The target is an Asp23/Gls24 family envelope stress response protein from Chloroflexota, possibly a single domain of it.

Target sequence: MAQSSVTISPDVVRTIVRNTVLAMPSVRGLVDHTRTLRPRDSYKGIQISMDGDDVRVELHLTAAQDVSLVELGRAVQSEVQQAVREILGLRVSAVDVYFEDVTA

Starting nanobody, numbered sequentially along the chain: QVQLQESGGGLVQSGGSLRLSCAASRNILELDIIGWYRQAPGNQRELVASIFSDGSTRYVDSVKGRFTISRDIAENTVYLQMNSLNPEDTAVYYCKGFILLPRGLDYYWGKGTQVTVSS

A model of the two together, with the target as the first chain:
Amino acid sequence: MAQSSVTISPDVVRTIVRNTVLAMPSVRGLVDHTRTLRPRDSYKGIQISMDGDDVRVELHLTAAQDVSLVELGRAVQSEVQQAVREILGLRVSAVDVYFEDVTA
Amino acid sequence: QVQLQESGGGLVQSGGSLRLSCAASRNILELDIIGWYRQAPGNQRELVASIFSDGSTRYVDSVKGRFTISRDIAENTVYLQMNSLNPEDTAVYYCKGFILLPRGLDYYWGKGTQVTVSS
């Protein structure tokens, strides 16, 4: 039976990801880190790539001072994966986290 | 604050149909995402279907072709039409709404409605 579904907009995924990471205390912000010729295809510091129900997320963040970036990065990956799965029902195949700066 | 109230659950024979309703206390378009979830005894609560503020919908594989999520904006109600029910669909069904905020999200659960499918 043919599936009659609407493809979830990357904008919806981006919004959920943004709200998830910005709620984390040690995440200070998102950084527009793009060398792409199409910066409007990404939300400040968040790039979403979708293949069917598989989602790849790339994040460029600033972190609080005096935190373990390895541990924060793993926490970000976990929180993003959980939110995308639980709210949207999508499979997250990757969450790549880049810390561009550390601020107070 | 949004209050959500489910109704329409009950006992139905295998192969039967039910329509669940989720009535919201405020305009449902204030919720960015509304989803139906279910929890069978001993299991984690799982997503069943979602409807987004733009009207688009999404279903998990186990219910595709059998369940339909829809809404009536004028009545502030979201529906889950469940057809071709089988005993594995037995669960408490919950409605959950989300509001996306600049630095987080709010969500609201309903209290749940029992669906029991007999063989």

All structures and changes in binding described here are computed, not measured.

The first candidate is F52W+G104A. The binder's Phe52, in CDR2, rests on the target's Val12 and Leu88, while its Gly104, in CDR3, makes a backbone hydrogen bond to target Asn19. Predicted affinity decreases relative to the starting design, which remains the running best. No reliable pose emerges, and although both swaps add bulk, their effects cannot be separated here.

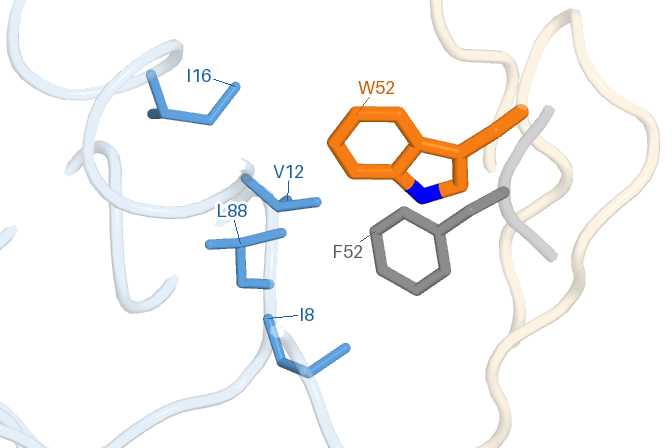
F52W near target Ile8, Val12, Ile16 and Leu88, with the old side chain gray, the new one orange and target residues blue. In every panel, a dashed line is a polar contact in that particular model; a bond that most other predictions lack is treated as absent in the text.

R103W replaces a CDR3 arginine that lies against target Leu22 and hydrogen-bonds to its backbone. With this swap, the binder may well bind about as before, and the running best stands. Tryptophan finds no stable contact and binder Phe52 leaves target Val12, so the contacts do not explain the even result.

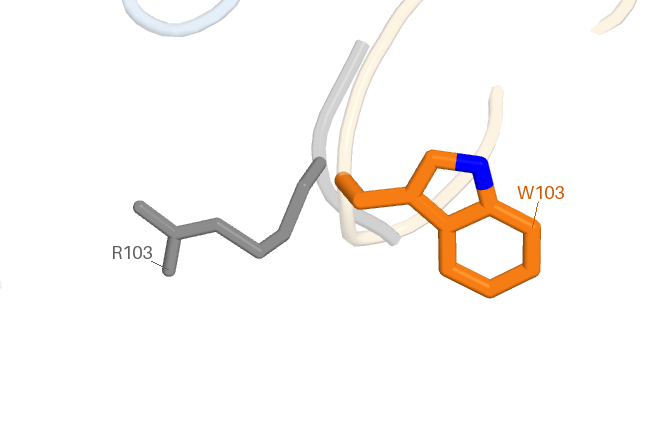
R103W, with the old binder laid onto the new pose and no target residue near enough to draw.

L101V shortens a CDR3 residue whose backbone hydrogen-bonds to target Asn19. The candidate is predicted to outperform the running best and takes its place. The bond persists, binder Ile33 now meets target Ile16 and Ile87, and binder Ser50 bonds to the Ile87 backbone. The β-branched valine may help indirectly, by shaping the loop.

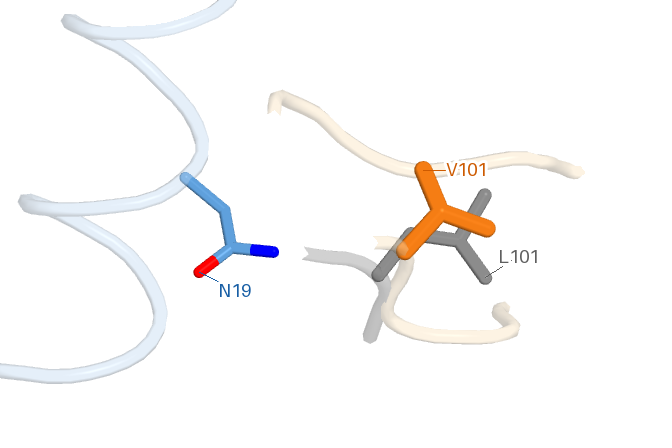
L101V beside target Asn19.

R58F+R103Y exchanges two arginines for aromatics. In CDR2, Arg58 lies on target Ile8 and Leu90, forms a salt bridge with Asp53 and bonds to the Leu88 backbone. Arg103 now bonds to the target backbone at Leu22, Val27 and Arg28. With both swaps in place, the binder is expected to bind far more loosely. It has no dependable pose, perhaps because neither ring can reproduce arginine's charge and spread of hydrogen bonds.

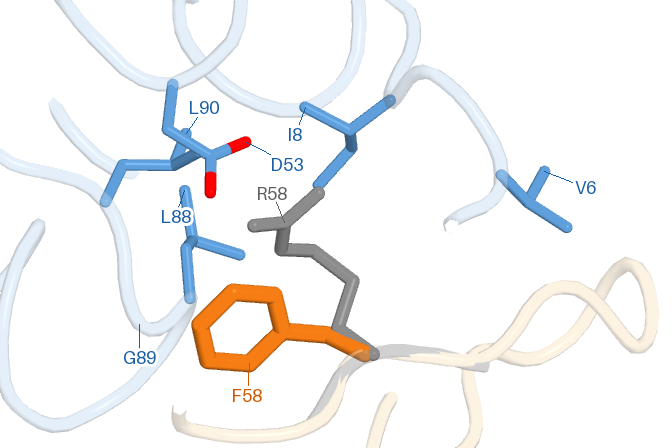
R58F laid onto the earlier pose, near target Ile8, Asp53, Leu88 and Leu90.

F52R+L105Y alters Phe52, which covers target Ile8, Val12 and Leu88, and CDR3 Leu105, which grazes target Ile16, Asn19, Thr20 and Ile87. If we introduce the pair, the model gives much looser binding. The pose is uncertain. A charge on a hydrophobic patch and a large ring near the target's helices are both plausible causes.

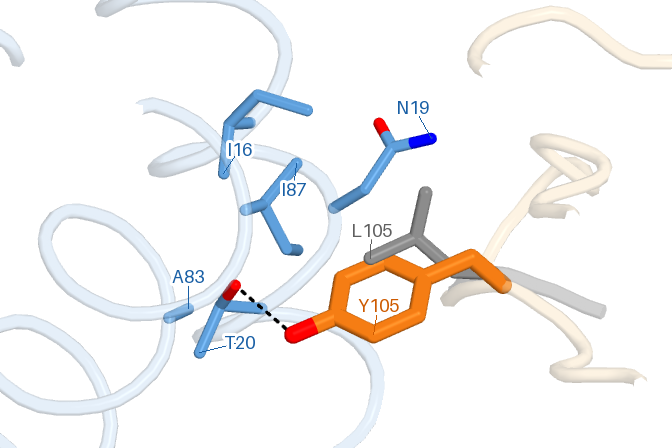
L105Y near target Ile16, Asn19, Thr20, Ala83 and Ile87.

F52W alone enlarges the ring over the target's Ile8, Val12 and Leu88. Here the swap lowers predicted binding. Tryptophan reaches Ile16 but gives up Ile8, and the binder's Ile33 and Ser50 lose their recent contacts, although its Lys96 gains a salt bridge with target Glu86. The larger ring seems to unsettle its neighbors.

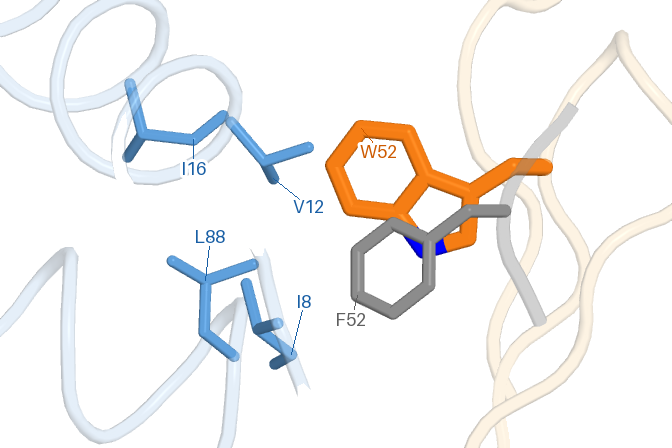
F52W among target Ile8, Val12, Ile16 and Leu88.

L105V trims the leucine that brushes target Ile16, Asn19, Thr20 and Ile87. Computed affinity falls against the running best. Valine skims only Asn19 and Ile87. The binder gains contacts with target Glu86 but loses those of Ile33 with Ile16, Ser50 with Ile87 and Phe52 with Val12, suggesting that leucine's reach helps seat it.

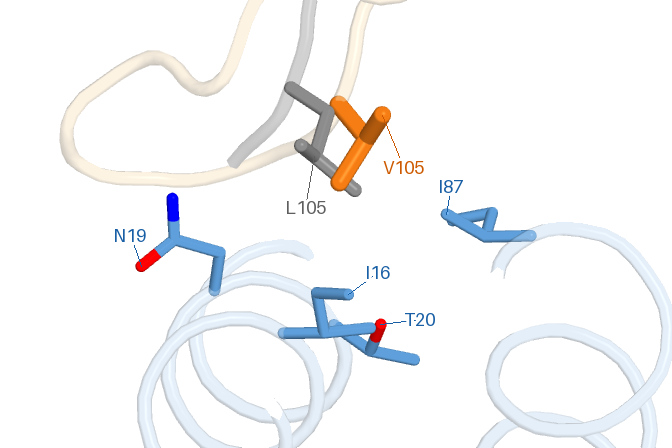
L105V near target Ile16, Asn19, Thr20 and Ile87.

L100H changes a CDR3 leucine lying against Thr15 and Asn19 on a target helix. With histidine there, the binder may well bind far less avidly. No convincing pose is found, and a flat, polar ring is probably a poor substitute for aliphatic packing.

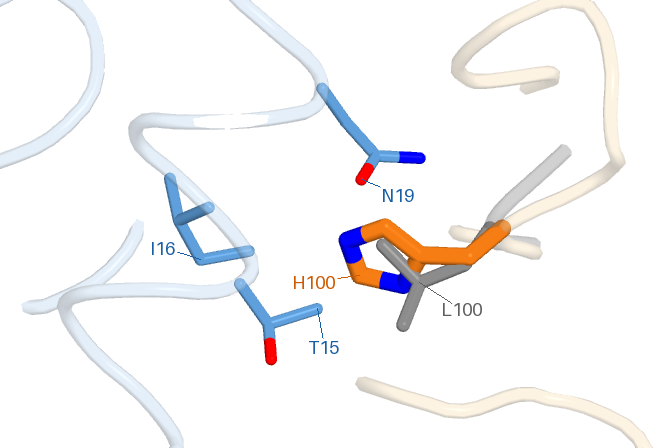
L100H laid onto the earlier pose, near target Thr15, Ile16 and Asn19.

G104P replaces the binder glycine whose backbone bonds to target Asn19. This candidate is predicted to fall far short of the running best. Proline holds no lasting contact, and binder Ile33 and Ser50 disengage, despite new packing by Ser56 and Leu100. Proline lacks an amide hydrogen and restricts the backbone, so it probably distorts the loop.

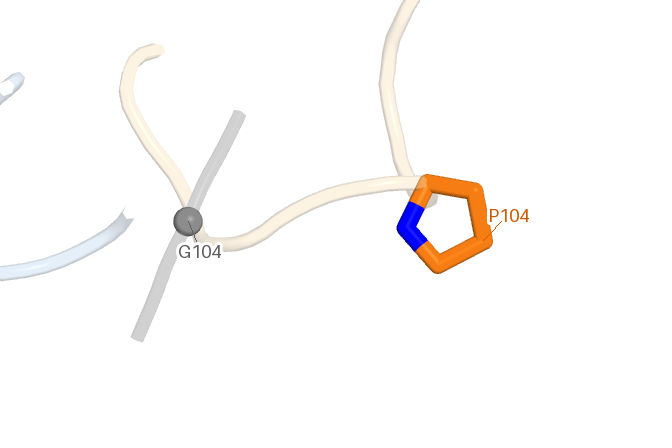
G104P, with the old binder laid onto the new pose and no target residue near enough to draw.

V101A+P102L changes CDR3 Val101, bonded through its backbone to target Asn19, and Pro102, in light contact with target Arg18 and Leu22. Once both are made, the modelled binder holds the target more loosely. Ala101 keeps the bond and Leu102 makes only glancing contacts, while binder Arg103 loses Leu22 and Leu100 loses Asn19. Either swap could have relaxed the loop.

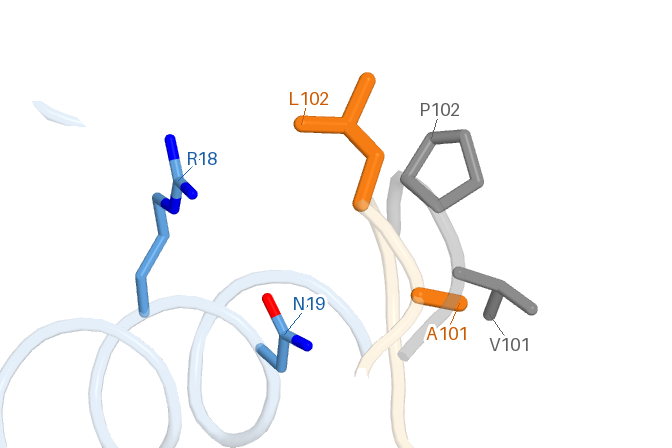
V101A+P102L beside target Arg18 and Asn19.

S50E alters the CDR2 serine that hydrogen-bonds to the backbone of target Ile87. If we introduce it, we see much weaker predicted binding. The model settles on no clear pose, probably because glutamate is too long, cannot donate a hydrogen bond and brings charge to a hydrophobic surface.

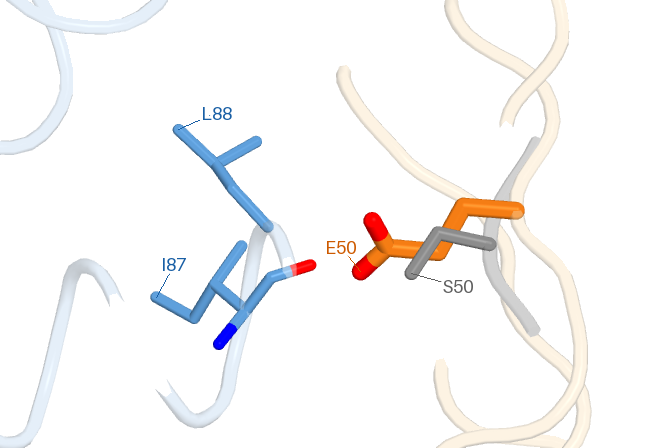
S50E beside target Ile87 and Leu88.

R103K+G104Q changes Arg103, bonded to the target backbone at Leu22, Val27 and Arg28, and Gly104, bonded to target Asn19. Here the pair sharply lowers computed binding. Lys103 now makes a backbone bond to Asn19, which Gln104 hardly reaches, and binder Ile33 and Ser50 lose their contacts. The loop appears to slip, and retaining the positive charge does not rescue this pair.

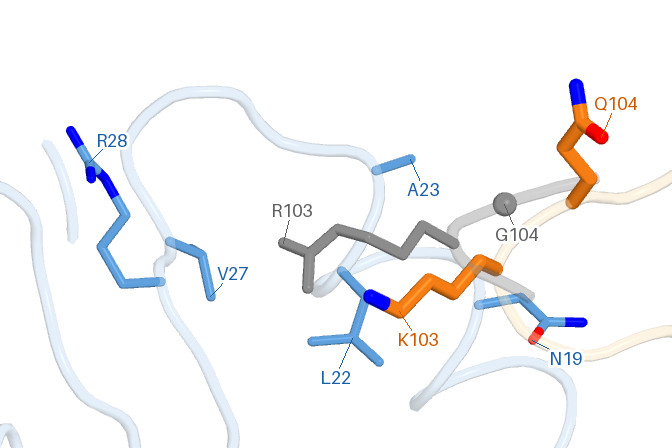
R103K+G104Q near target Asn19, Leu22, Val27 and Arg28.

F98L replaces a CDR3 ring resting on target Ile87. Predicted affinity increases, and this candidate becomes the running best. Leucine keeps the contact, and binder Tyr107 arrives on Ile87 as Ile33 leaves it. The smaller side chain may let neighboring residues fit more closely around this helix.

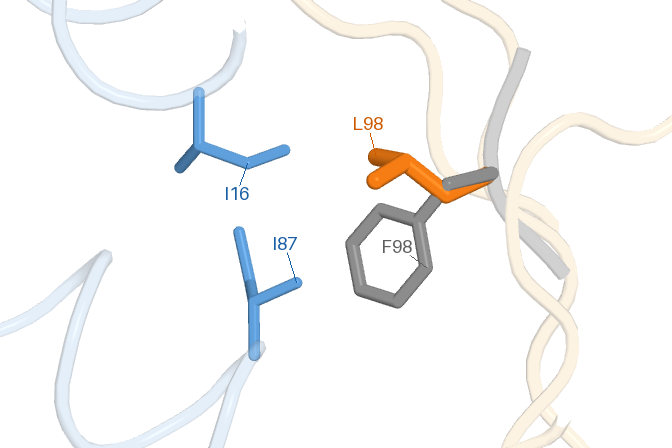
F98L near target Ile16 and Ile87.

R103D reverses the charge of the binder residue that bonds to the target backbone at Leu22, Ala23, Val27 and Arg28. With aspartate, the binder may well bind much less avidly. No trustworthy pose results. A short carboxylate would be unable to donate bonds to backbone carbonyls and could be repelled by them.

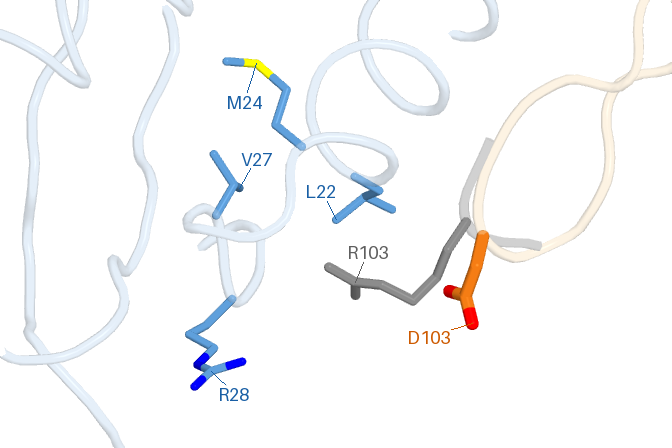
R103D laid onto the earlier pose, near target Leu22, Met24, Val27 and Arg28.

L100I+Y107R changes two CDR3 residues, Leu100 on target Thr15 and Asn19, and Tyr107 on target Ile87. The candidate is predicted to surpass the running best and is carried forward. Ile100 keeps Thr15, while Arg107 and binder Lys96 both form salt bridges with target Glu86. Binder Tyr37 also packs against Glu86 and Leu105 against Ile16, though Arg58 loses a bond to target Gly89. Charge pairing is a plausible reason, but neither swap is tested alone.

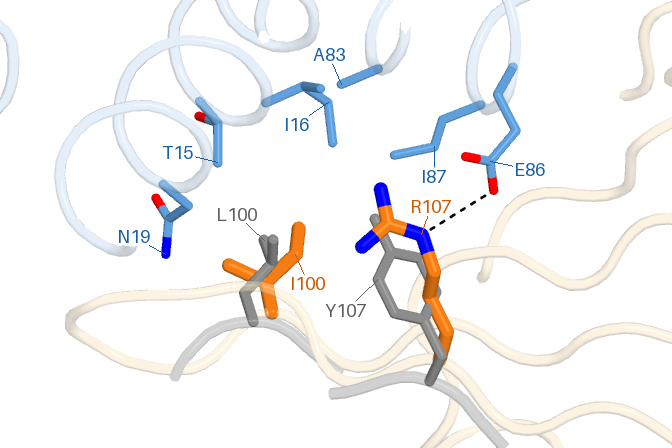
L100I+Y107R near target Thr15, Asn19, Glu86 and Ile87.

P102S+G104N replaces binder residues whose backbones now bond to target Arg18 and Asn19, respectively. Once these swaps are made, the binder is expected to hold far more loosely. Its placement is unresolved. Proline's rigidity and glycine's freedom may both shape this turn, though their shares are unknown.

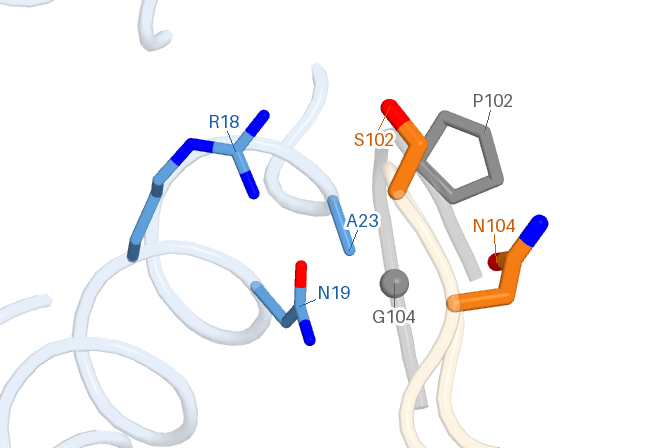
P102S+G104N near target Arg18, Asn19 and Ala23.

Y59L+L98R changes CDR2 Tyr59, which just grazes target Ser5, and Leu98, which sits on target Ile87. If we introduce both, modelled binding is far looser. There is no reliable pose. Charge against Ile87 is a likely cause, although the tyrosine's loss may contribute.

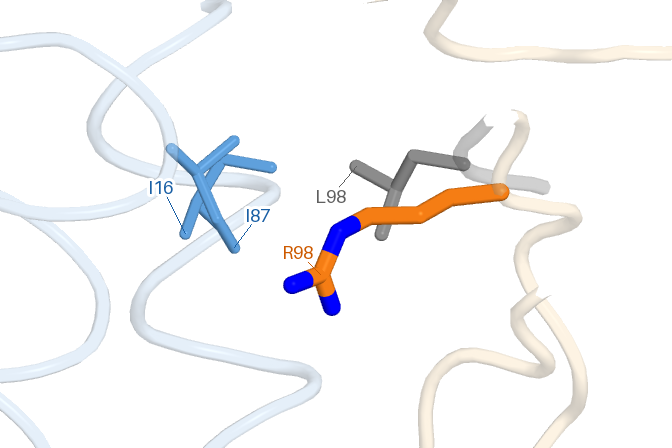
L98R near target Ile16 and Ile87.

R103Y alone replaces the arginine that lies on target Leu22 and bonds to the backbone there and at Val27. Here the swap reduces predicted binding. Tyrosine retains the packing but neither bond. Tryptophan's earlier neutral showing came when arginine reached only Leu22, so these bonds may matter more in the later designs.

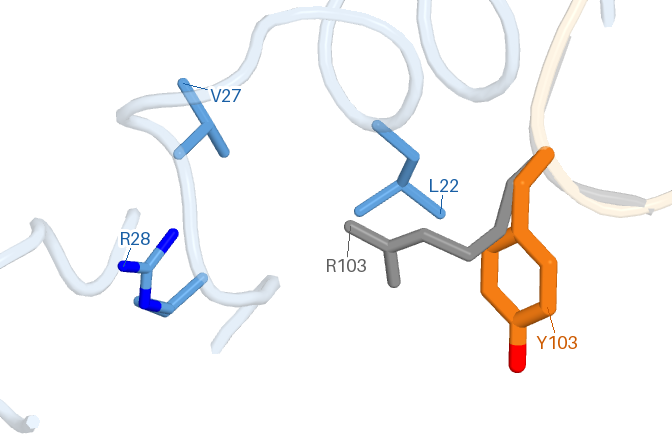
R103Y near target Leu22, Val27 and Arg28.

I100K exchanges the binder isoleucine on target Thr15 for a charged residue. Computed affinity drops steeply against the running best. No clear pose is obtained, and, as with histidine, a polar side chain seems ill suited to this spot.

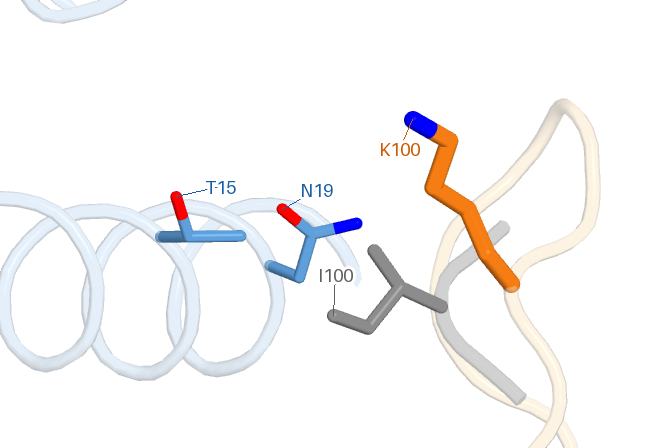
I100K laid onto the earlier pose, near target Thr15 and Asn19.

The best design overall carries F98L+L100I+L101V+Y107R. It is predicted to bind far better than the starting nanobody, with a confidently modelled interface.

Final sequence: QVQLQESGGGLVQSGGSLRLSCAASRNILELDIIGWYRQAPGNQRELVASIFSDGSTRYVDSVKGRFTISRDIAENTVYLQMNSLNPEDTAVYYCKGLIIVPRGLDRYWGKGTQVTVSS

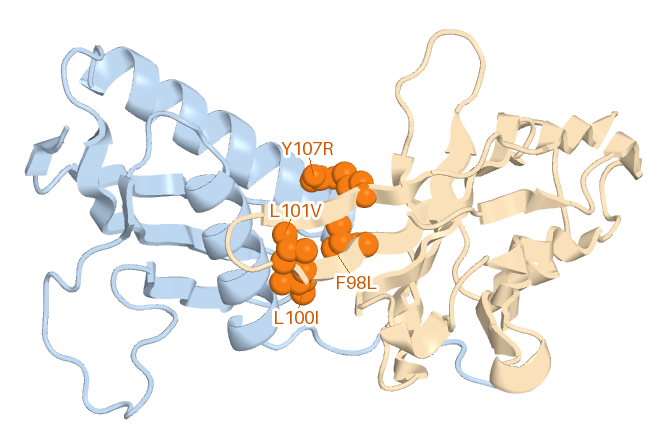
The final complex, with the target pale blue, the binder pale orange and side chains that differ from the start as orange spheres.

The predictions favor a binder that covers this target's hydrophobic surface with moderately sized nonpolar side chains: Phe52 on target Ile8 and Leu88, Leu98 on Ile87, isoleucine or leucine at 100 on Thr15, and Leu105 on Ile16. They also favor positive charge opposite the target's acids, with Lys96 and Arg107 at Glu86, supported by framework Tyr37, and Arg58 at Asp53. In CDR3, the preferred stretch is Val101, Pro102, Arg103 and Gly104, which presents backbone bonds to target Arg18 and Asn19 and reaches the target backbone at Leu22 and Val27.

The predictions argue against tryptophan at binder position 52, glutamate at 50, polar or charged residues at 100, a shorter side chain at 105 and aspartate or tyrosine at 103. Every candidate that replaces Gly104 fares worse, as do those that put arginine at 52 or 98, although most of this evidence comes from paired swaps.